Researcher: What is the starting design, and how does it sit?

Modeller: It is a nanobody, paired with a topoisomerase C-terminal repeat-containing protein from Trichlorobacter lovleyi.

Target: MSLKCPCCKEGQIEVREKNFFCENYVPEGGTEECNFILWRSDLEKFGRAKLTEEEAIKLIRGEQIELKGLKSKAGNKFDCRGELAEMVGLDEKKRWQVKFVFETERRVLGE

Starting nanobody: QVQLQESGGGLVQSGGSLRLSCAASRNISSFINIGWYRQAPGNQRELVASINRRGRTKYVDSVKGRFTISRDIAENTVYLQMNSLNPEDTAVYYCKGVFDENDILRAYWGKGTQVTVSS

Modelled complex:
């Protein structure tokens, strides 16, 4: 499968047992180096099964996936959609993760 | 542990050539990617050239056509052939490899080799 990296736009994505990563990935690299890695276990802290290859391919292509039966920190179940995004963690490091998209999010109407 | 050792640096006249070597303590075919970086005094370390596990290469624009990265799996060594050198290429050159250690991707650096290009 030839799938292009969403970070550097040039590298092919490698499919591994535990993750999907760009062939140009450099851990803890500078801003000019690719940081794309997506863990199959990204959503396990929300009680969700590991990402499948099909789900990861959709996410990497910029598509949304259905996420059902997630659990919040308070233990409440919820559903949403997921999309791939580069997010800034509490340690101020950027990581690619599944970002939740809720049905009630407002759209910016065309003006 | 992965160890990388650079060699081949030195003093060379402008327009000259050098070949850098990076010897690895682990099989270089198992690295995700391996590359050359350089750091001139007062500057940040920057990528020069890299080669990934599939043999695909990447070069920073300032060295395209002058530098060639290659590898020799049998000798467990990655090379950087540097032609048409100019004083702006003066820097310490470092080898960096990204290695998969049981699903953890880690970067390893060599200690560097000095390249000095006189005008």
């Amino acid at each position: 499968m030839s799938l292009k990296c969403p970070c550097c736009k040039e590298g092919q994505i490698e499919v591994r047992e535990k993750n999907f990563f760009c062939e140009n990935y450099v851990p803890e690299g500078g801003t000019e180096e690719c940081n794309f890695i997506l863990w199959r276990s990204d959503l396990e802290k929300f009680g969700r099964a590991k990402l499948t290859e099909e789900e990861a391919i959709k996410l990497i292509r910029g598509e949304q996936i259905e996420l059902k039966g997630l659990k919040s920190k308070a233990g409440n179940k919820f559903d949403c959609r997921g999309e791939l995004a580069e997010m800034v963690g509490l340690d101020e490091k950027k990581r690619w993760q599944v970002k939740f998209v809720f049905e009630t999010e407002r759209r910016v109407l065309g003006e | 542990q992965v160890q990388l050792q650079e060699s081949g640096g030195g003093l060379v006249q402008s327009g000259g050539s050098l070949r850098l070597s990076c010897a690895a303590s682990r099989n270089i075919s198992s690295f995700i990617n391996i590359g050359w970086y350089r750091q001139a005094p007062g500057n940040q370390r920057e990528l020069v050239a890299s080669i990934n596990r599939r043999g695909r290469t990447k070069y920073v624009d300032s060295v395209k056509g002058r530098f060639t990265i290659s590898r020799d799996i049998a000798e467990n060594t990655v090379y950087l052939q540097m032609n048409s050198l100019n004083p702006e290429d003066t820097a310490v050159y470092y080898c960096k490899g990204v290695f998969d250690e049981n699903d953890i991707l880690r970067a390893y650096w060599g200690k560097g080799t000095q390249v000095t290009v006189s005008s």

Numbering is sequential along each chain. All structures and effects here come from prediction, with no experimental confirmation. The starting design has no reliable placement on the target. It serves as the reference, meaning the best design so far, on which each new design is built.

Researcher: What does V98T+L105F do in CDR3, where neither original residue has defined contacts?

Modeller: It is computed to be about neutral, so the reference stays. T98 meets target P27, and F105 lies against target F21, Y25, P27, I37 and W39, yet reaching this hydrophobic patch brings no clear gain.

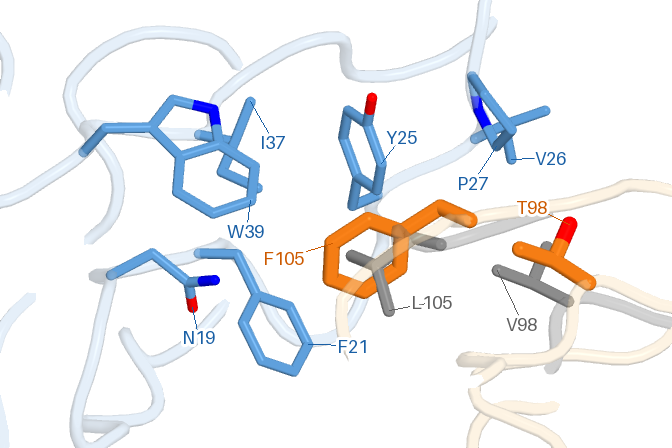
V98T+L105F near target F21, Y25 and P27, with old side chains gray, new ones orange and target residues blue, as in all close-ups. Each close-up shows one of several predicted models, with close polar atoms joined by dashes; only those that persist from model to model count as bonds in the text.

Researcher: And I32P+N52E, at unplaced positions in CDR1 and CDR2?

Modeller: That pair is computed to be unfavorable. There is still no dependable pose, so contacts cannot say why.

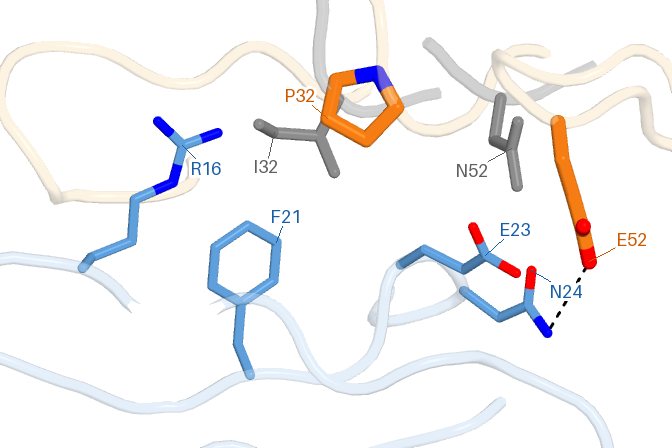
I32P+N52E with target F21, E23 and N24.

Researcher: What about L105Y, replacing the same unplaced leucine?

Modeller: The computed effect is negligible, and the placement remains uncertain.

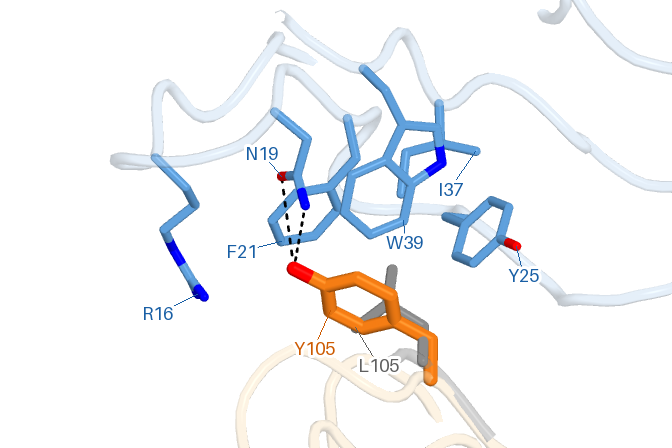
L105Y with target F21, Y25 and W39.

Researcher: And L105R, putting a charge there?

Modeller: This is computed to be strongly favorable and becomes the reference. R105 rests on target F21, Y25 and P27 and hydrogen-bonds to the backbone of C22, E23 and Y25. Its long stem and polar tip probably anchor the loop together, despite the nearby positive charge of target R16.

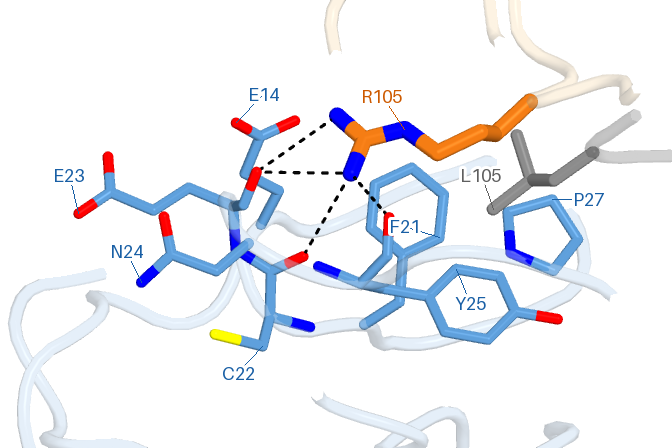
L105R with target F21, C22, E23 and Y25.

Researcher: Next door, R106 only grazes target P27. How does R106T fare?

Modeller: It is computed to be unfavorable. T106 grazes P27 too, while elsewhere binder Y37 replaces S50 in bonding to target E33, and binder D103 moves from target R16 toward K18. The cost may be indirect.

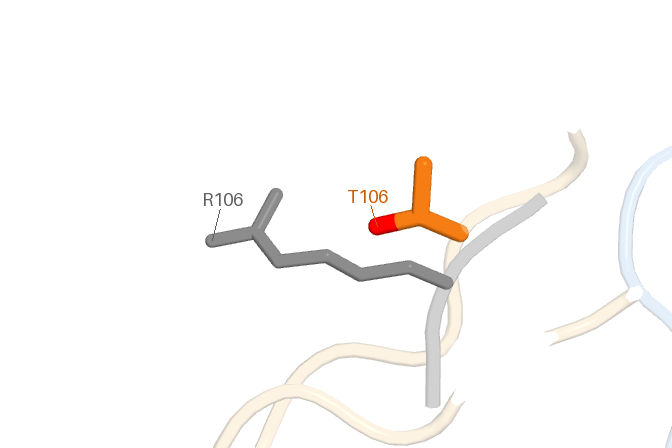
R106T, with no target residue close enough to draw.

Researcher: I32 in CDR1 brushes target E23 and Y25. What about I32L?

Modeller: On this reference, it is computed to be strongly unfavorable. L32 reaches target F21, but hydrogen bonds from binder S50 to target E33 and binder K96 to the target E28 backbone disappear. New contacts elsewhere apparently fail to compensate.

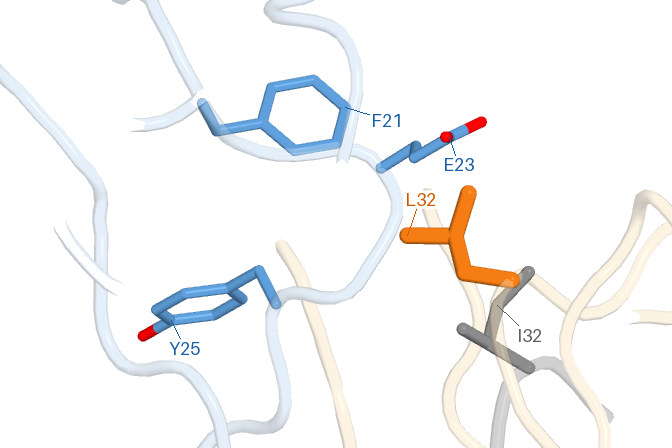
I32L with target F21, E23 and Y25.

Researcher: R56 in CDR2 forms a salt bridge with target E10, D100 in CDR3 pairs with target R16 but sits near acidic E14, and R105 holds the aromatic patch and nearby backbone. What does R56S+D100V+R105P do?

Modeller: The combination is computed to be favorable and is the new reference. The pose shifts: S56 has no lasting contact, V100 lies against target R16 and F21, and P105 against F21, Y25 and I37. Binder N33 now bonds to the backbone of target E23 and Y25, as R105 did. Nonpolar packing and relief of charge repulsion may help, but no single mutation can be credited.

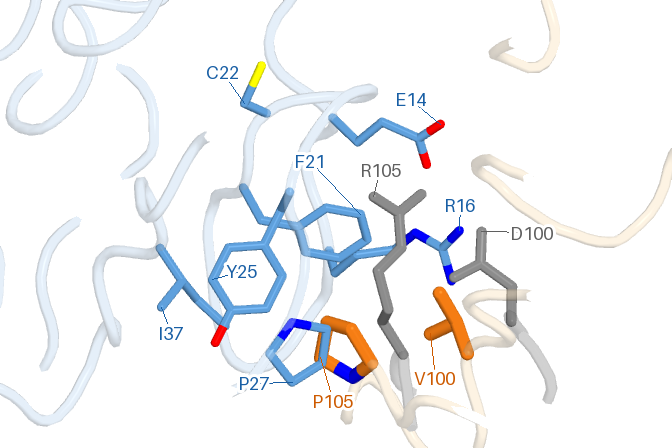
D100V and R105P with target R16, F21, Y25 and I37.

Researcher: Consider R53K+K58E+D103N. In CDR2, R53 pairs with target E14 near R16, and K58 bonds to the target E32 backbone. In CDR3, D103 contacts the target loop from R16 to N19.

Modeller: Together they are computed to be strongly unfavorable, and the pose becomes unreliable. Placing a glutamate beside target E32 could cause repulsion, though any of these mutations might be responsible.

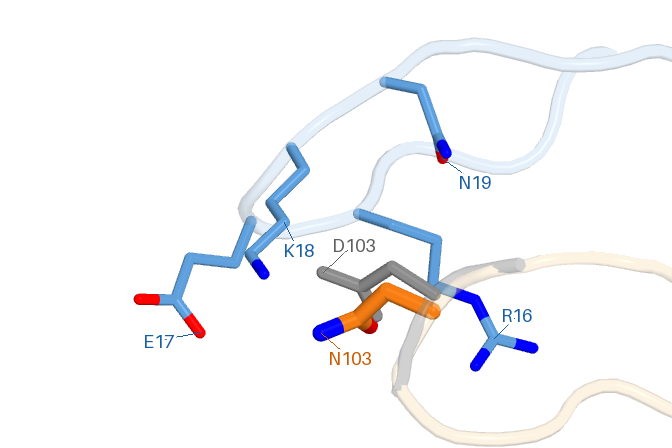
D103N with target R16, E17, K18 and N19.

Researcher: What of R53Y+P105M, changing the partner of target E14 and the proline on F21, Y25 and I37?

Modeller: Strongly unfavorable, as computed, with no trustworthy placement. Tyrosine cannot form the salt bridge and methionine is more flexible than proline, so either could matter.

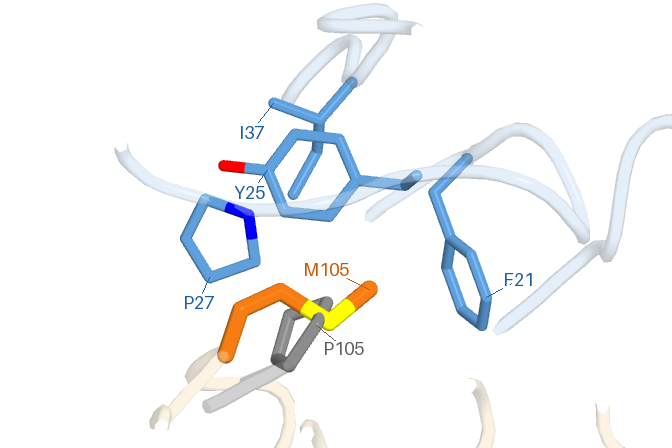
P105M with target F21, Y25 and I37.

Researcher: And P105I alone, on that same patch?

Modeller: It too is computed to be strongly unfavorable. I105 keeps target F21 and Y25 but trades I37 for P27, and binder N33 loses its bond to the target E23 backbone. Hydrophobicity seems insufficient here: proline's compact ring or backbone constraint probably suits this pose.

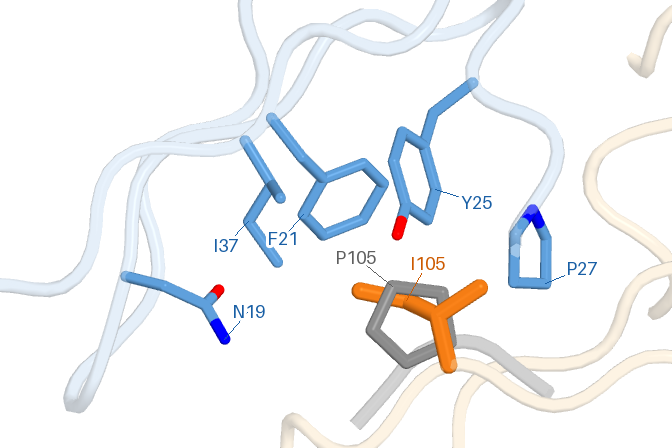
P105I with target F21, Y25, P27 and I37.

Researcher: How about I32L+V100D+P105L? All the old residues touch target F21, with V100 also on R16, and P105 on Y25 and I37.

Modeller: This design is computed to be strongly unfavorable. L32 adds target E23 and Y25, and D100 regains its salt bridge with R16. However, L105 misses I37, and binder D103 loses its backbone bonds to target E17 and K18, suggesting that CDR3 sits less well.

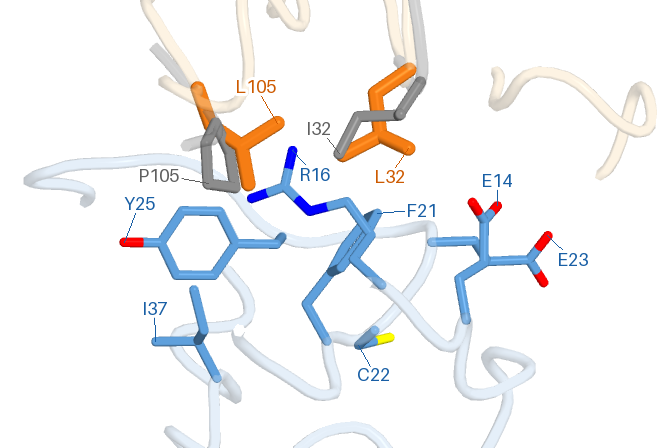
I32L and P105L with target F21, E23 and Y25.

Researcher: R53Q+V100I+P105T alters the salt bridge to target E14 and both of those CDR3 contacts with F21. What follows?

Modeller: The result is computed to be strongly unfavorable. No reliable pose remains, so the lost charge cannot be separated from the altered packing.

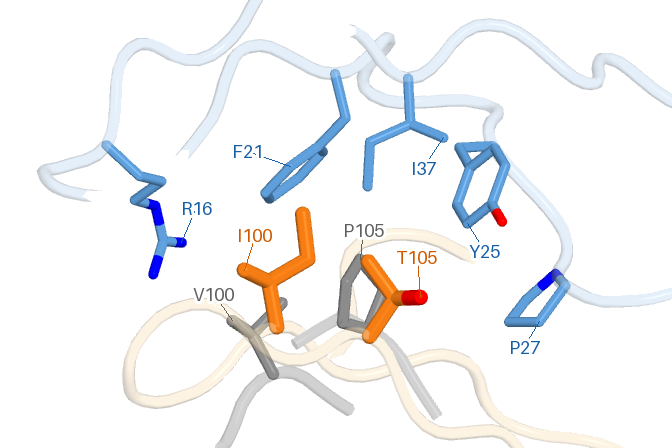
V100I and P105T laid onto the reference pose, with target R16, F21 and Y25.

Researcher: N52 touches target E23 and bonds to N24, P105 sits on the hydrophobic patch, and A107 in CDR3 meets target P27. What about N52I+P105V+A107V?

Modeller: These are computed to be strongly unfavorable. I52 still touches target E23 but cannot make the side-chain bond to N24. V107 stays on P27, while V105 meets Y25 and P27 and leaves F21 and I37. Binder N33 also loses its bonds to the target backbone, so several losses probably add up.

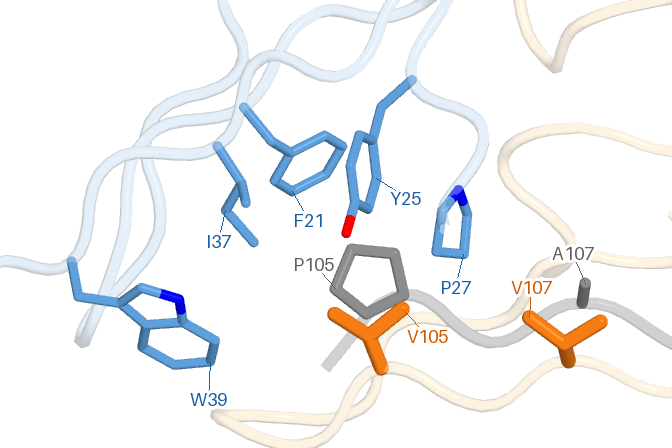
P105V and A107V with target F21, Y25 and P27.

Researcher: I28 and S30 in CDR1 have no persistent target contacts. Does I28L+S30G matter?

Modeller: It is computed to be about neutral, and the reference stands. The replacements also stay clear of the target, which probably explains it.

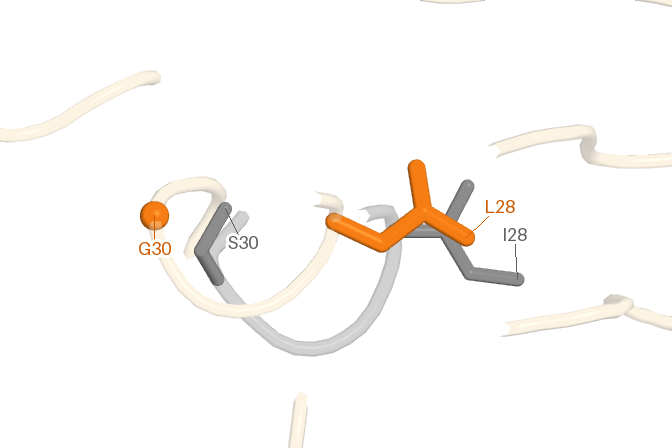
I28L+S30G, with no target residue near enough to draw.

Researcher: And I32Y+R106P, where I32 lies against target F21 and R106 skims P27?

Modeller: The pair is computed to be unfavorable. Both replacements keep those contacts, but binder V100 leaves target F21 and binder D103 stops packing against R16. Crowding by tyrosine or a new backbone restriction from proline could be displacing CDR3.

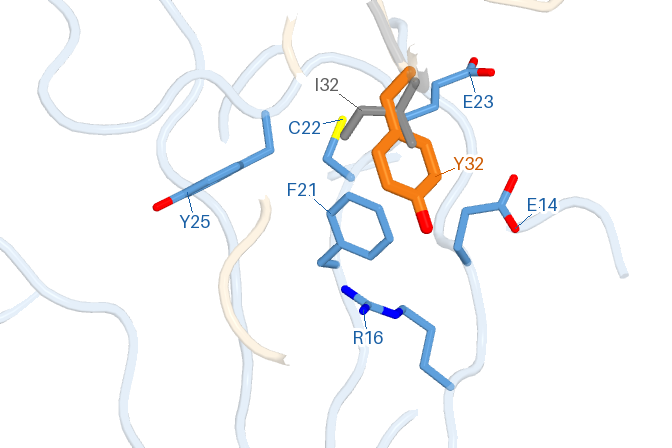
I32Y with target R16, F21 and E23.

Researcher: What about I32L+A107G, with I32 on target F21 and A107 on P27?

Modeller: It is computed to be favorable and becomes the reference. L32 spans target E14, F21 and E23, while G107 only skims P27. Framework L47 gains contact with target E32 and E33, and binder K96 exchanges its salt bridge with E33 for a bond to the P27 backbone. Glycine may let the loop settle, but I32L alone hurt an earlier reference, so its value seems to depend on context, and neither mutation is isolated here.

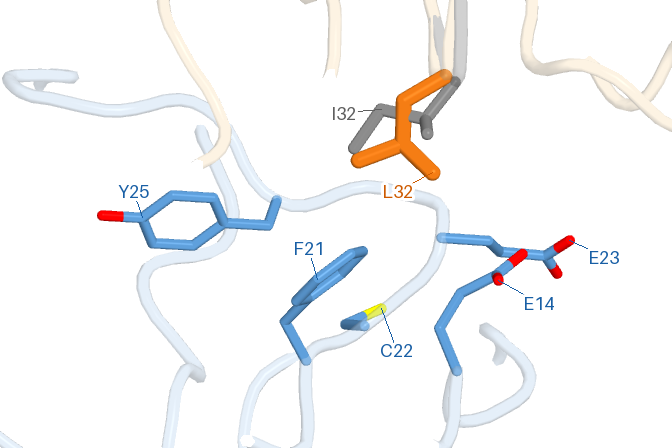
I32L with target E14, F21 and E23.

Researcher: Which design is best overall?

Modeller: That last one, carrying I32L+R56S+D100V+L105P+A107G. It is computed to be strongly favorable relative to the start, with a confidently predicted interface.

Final nanobody: QVQLQESGGGLVQSGGSLRLSCAASRNISSFLNIGWYRQAPGNQRELVASINRRGSTKYVDSVKGRFTISRDIAENTVYLQMNSLNPEDTAVYYCKGVFVENDIPRGYWGKGTQVTVSS

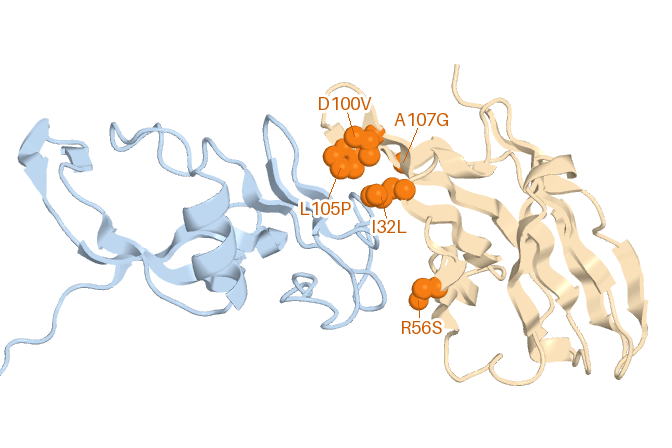
The final complex, with the target pale blue, the binder pale orange and side chains that differ from the start as orange spheres.

Researcher: So what does this target want from a binder?

Modeller: The predictions favor compact nonpolar side chains around target F21, Y25, V26, P27 and I37, supplied by binder L32, V98, V100 and P105. Position 105 has the clearest support: arginine establishes a pose, and after the shift every design replacing proline fares much worse.

Polar contacts surround that core. Binder N33 and K96 bond to target backbone, N52 to target N24, and Y37 to E33. Positive R53, R54 and K58 pair with target E14, E23 and E32, while negative D103 holds the loop at target R16. None of these is tested alone.

The predictions argue against replacing P105 just to add hydrophobic bulk, against combinations that disturb those polar partners, and against assuming that R106 is free to change because it makes so little contact.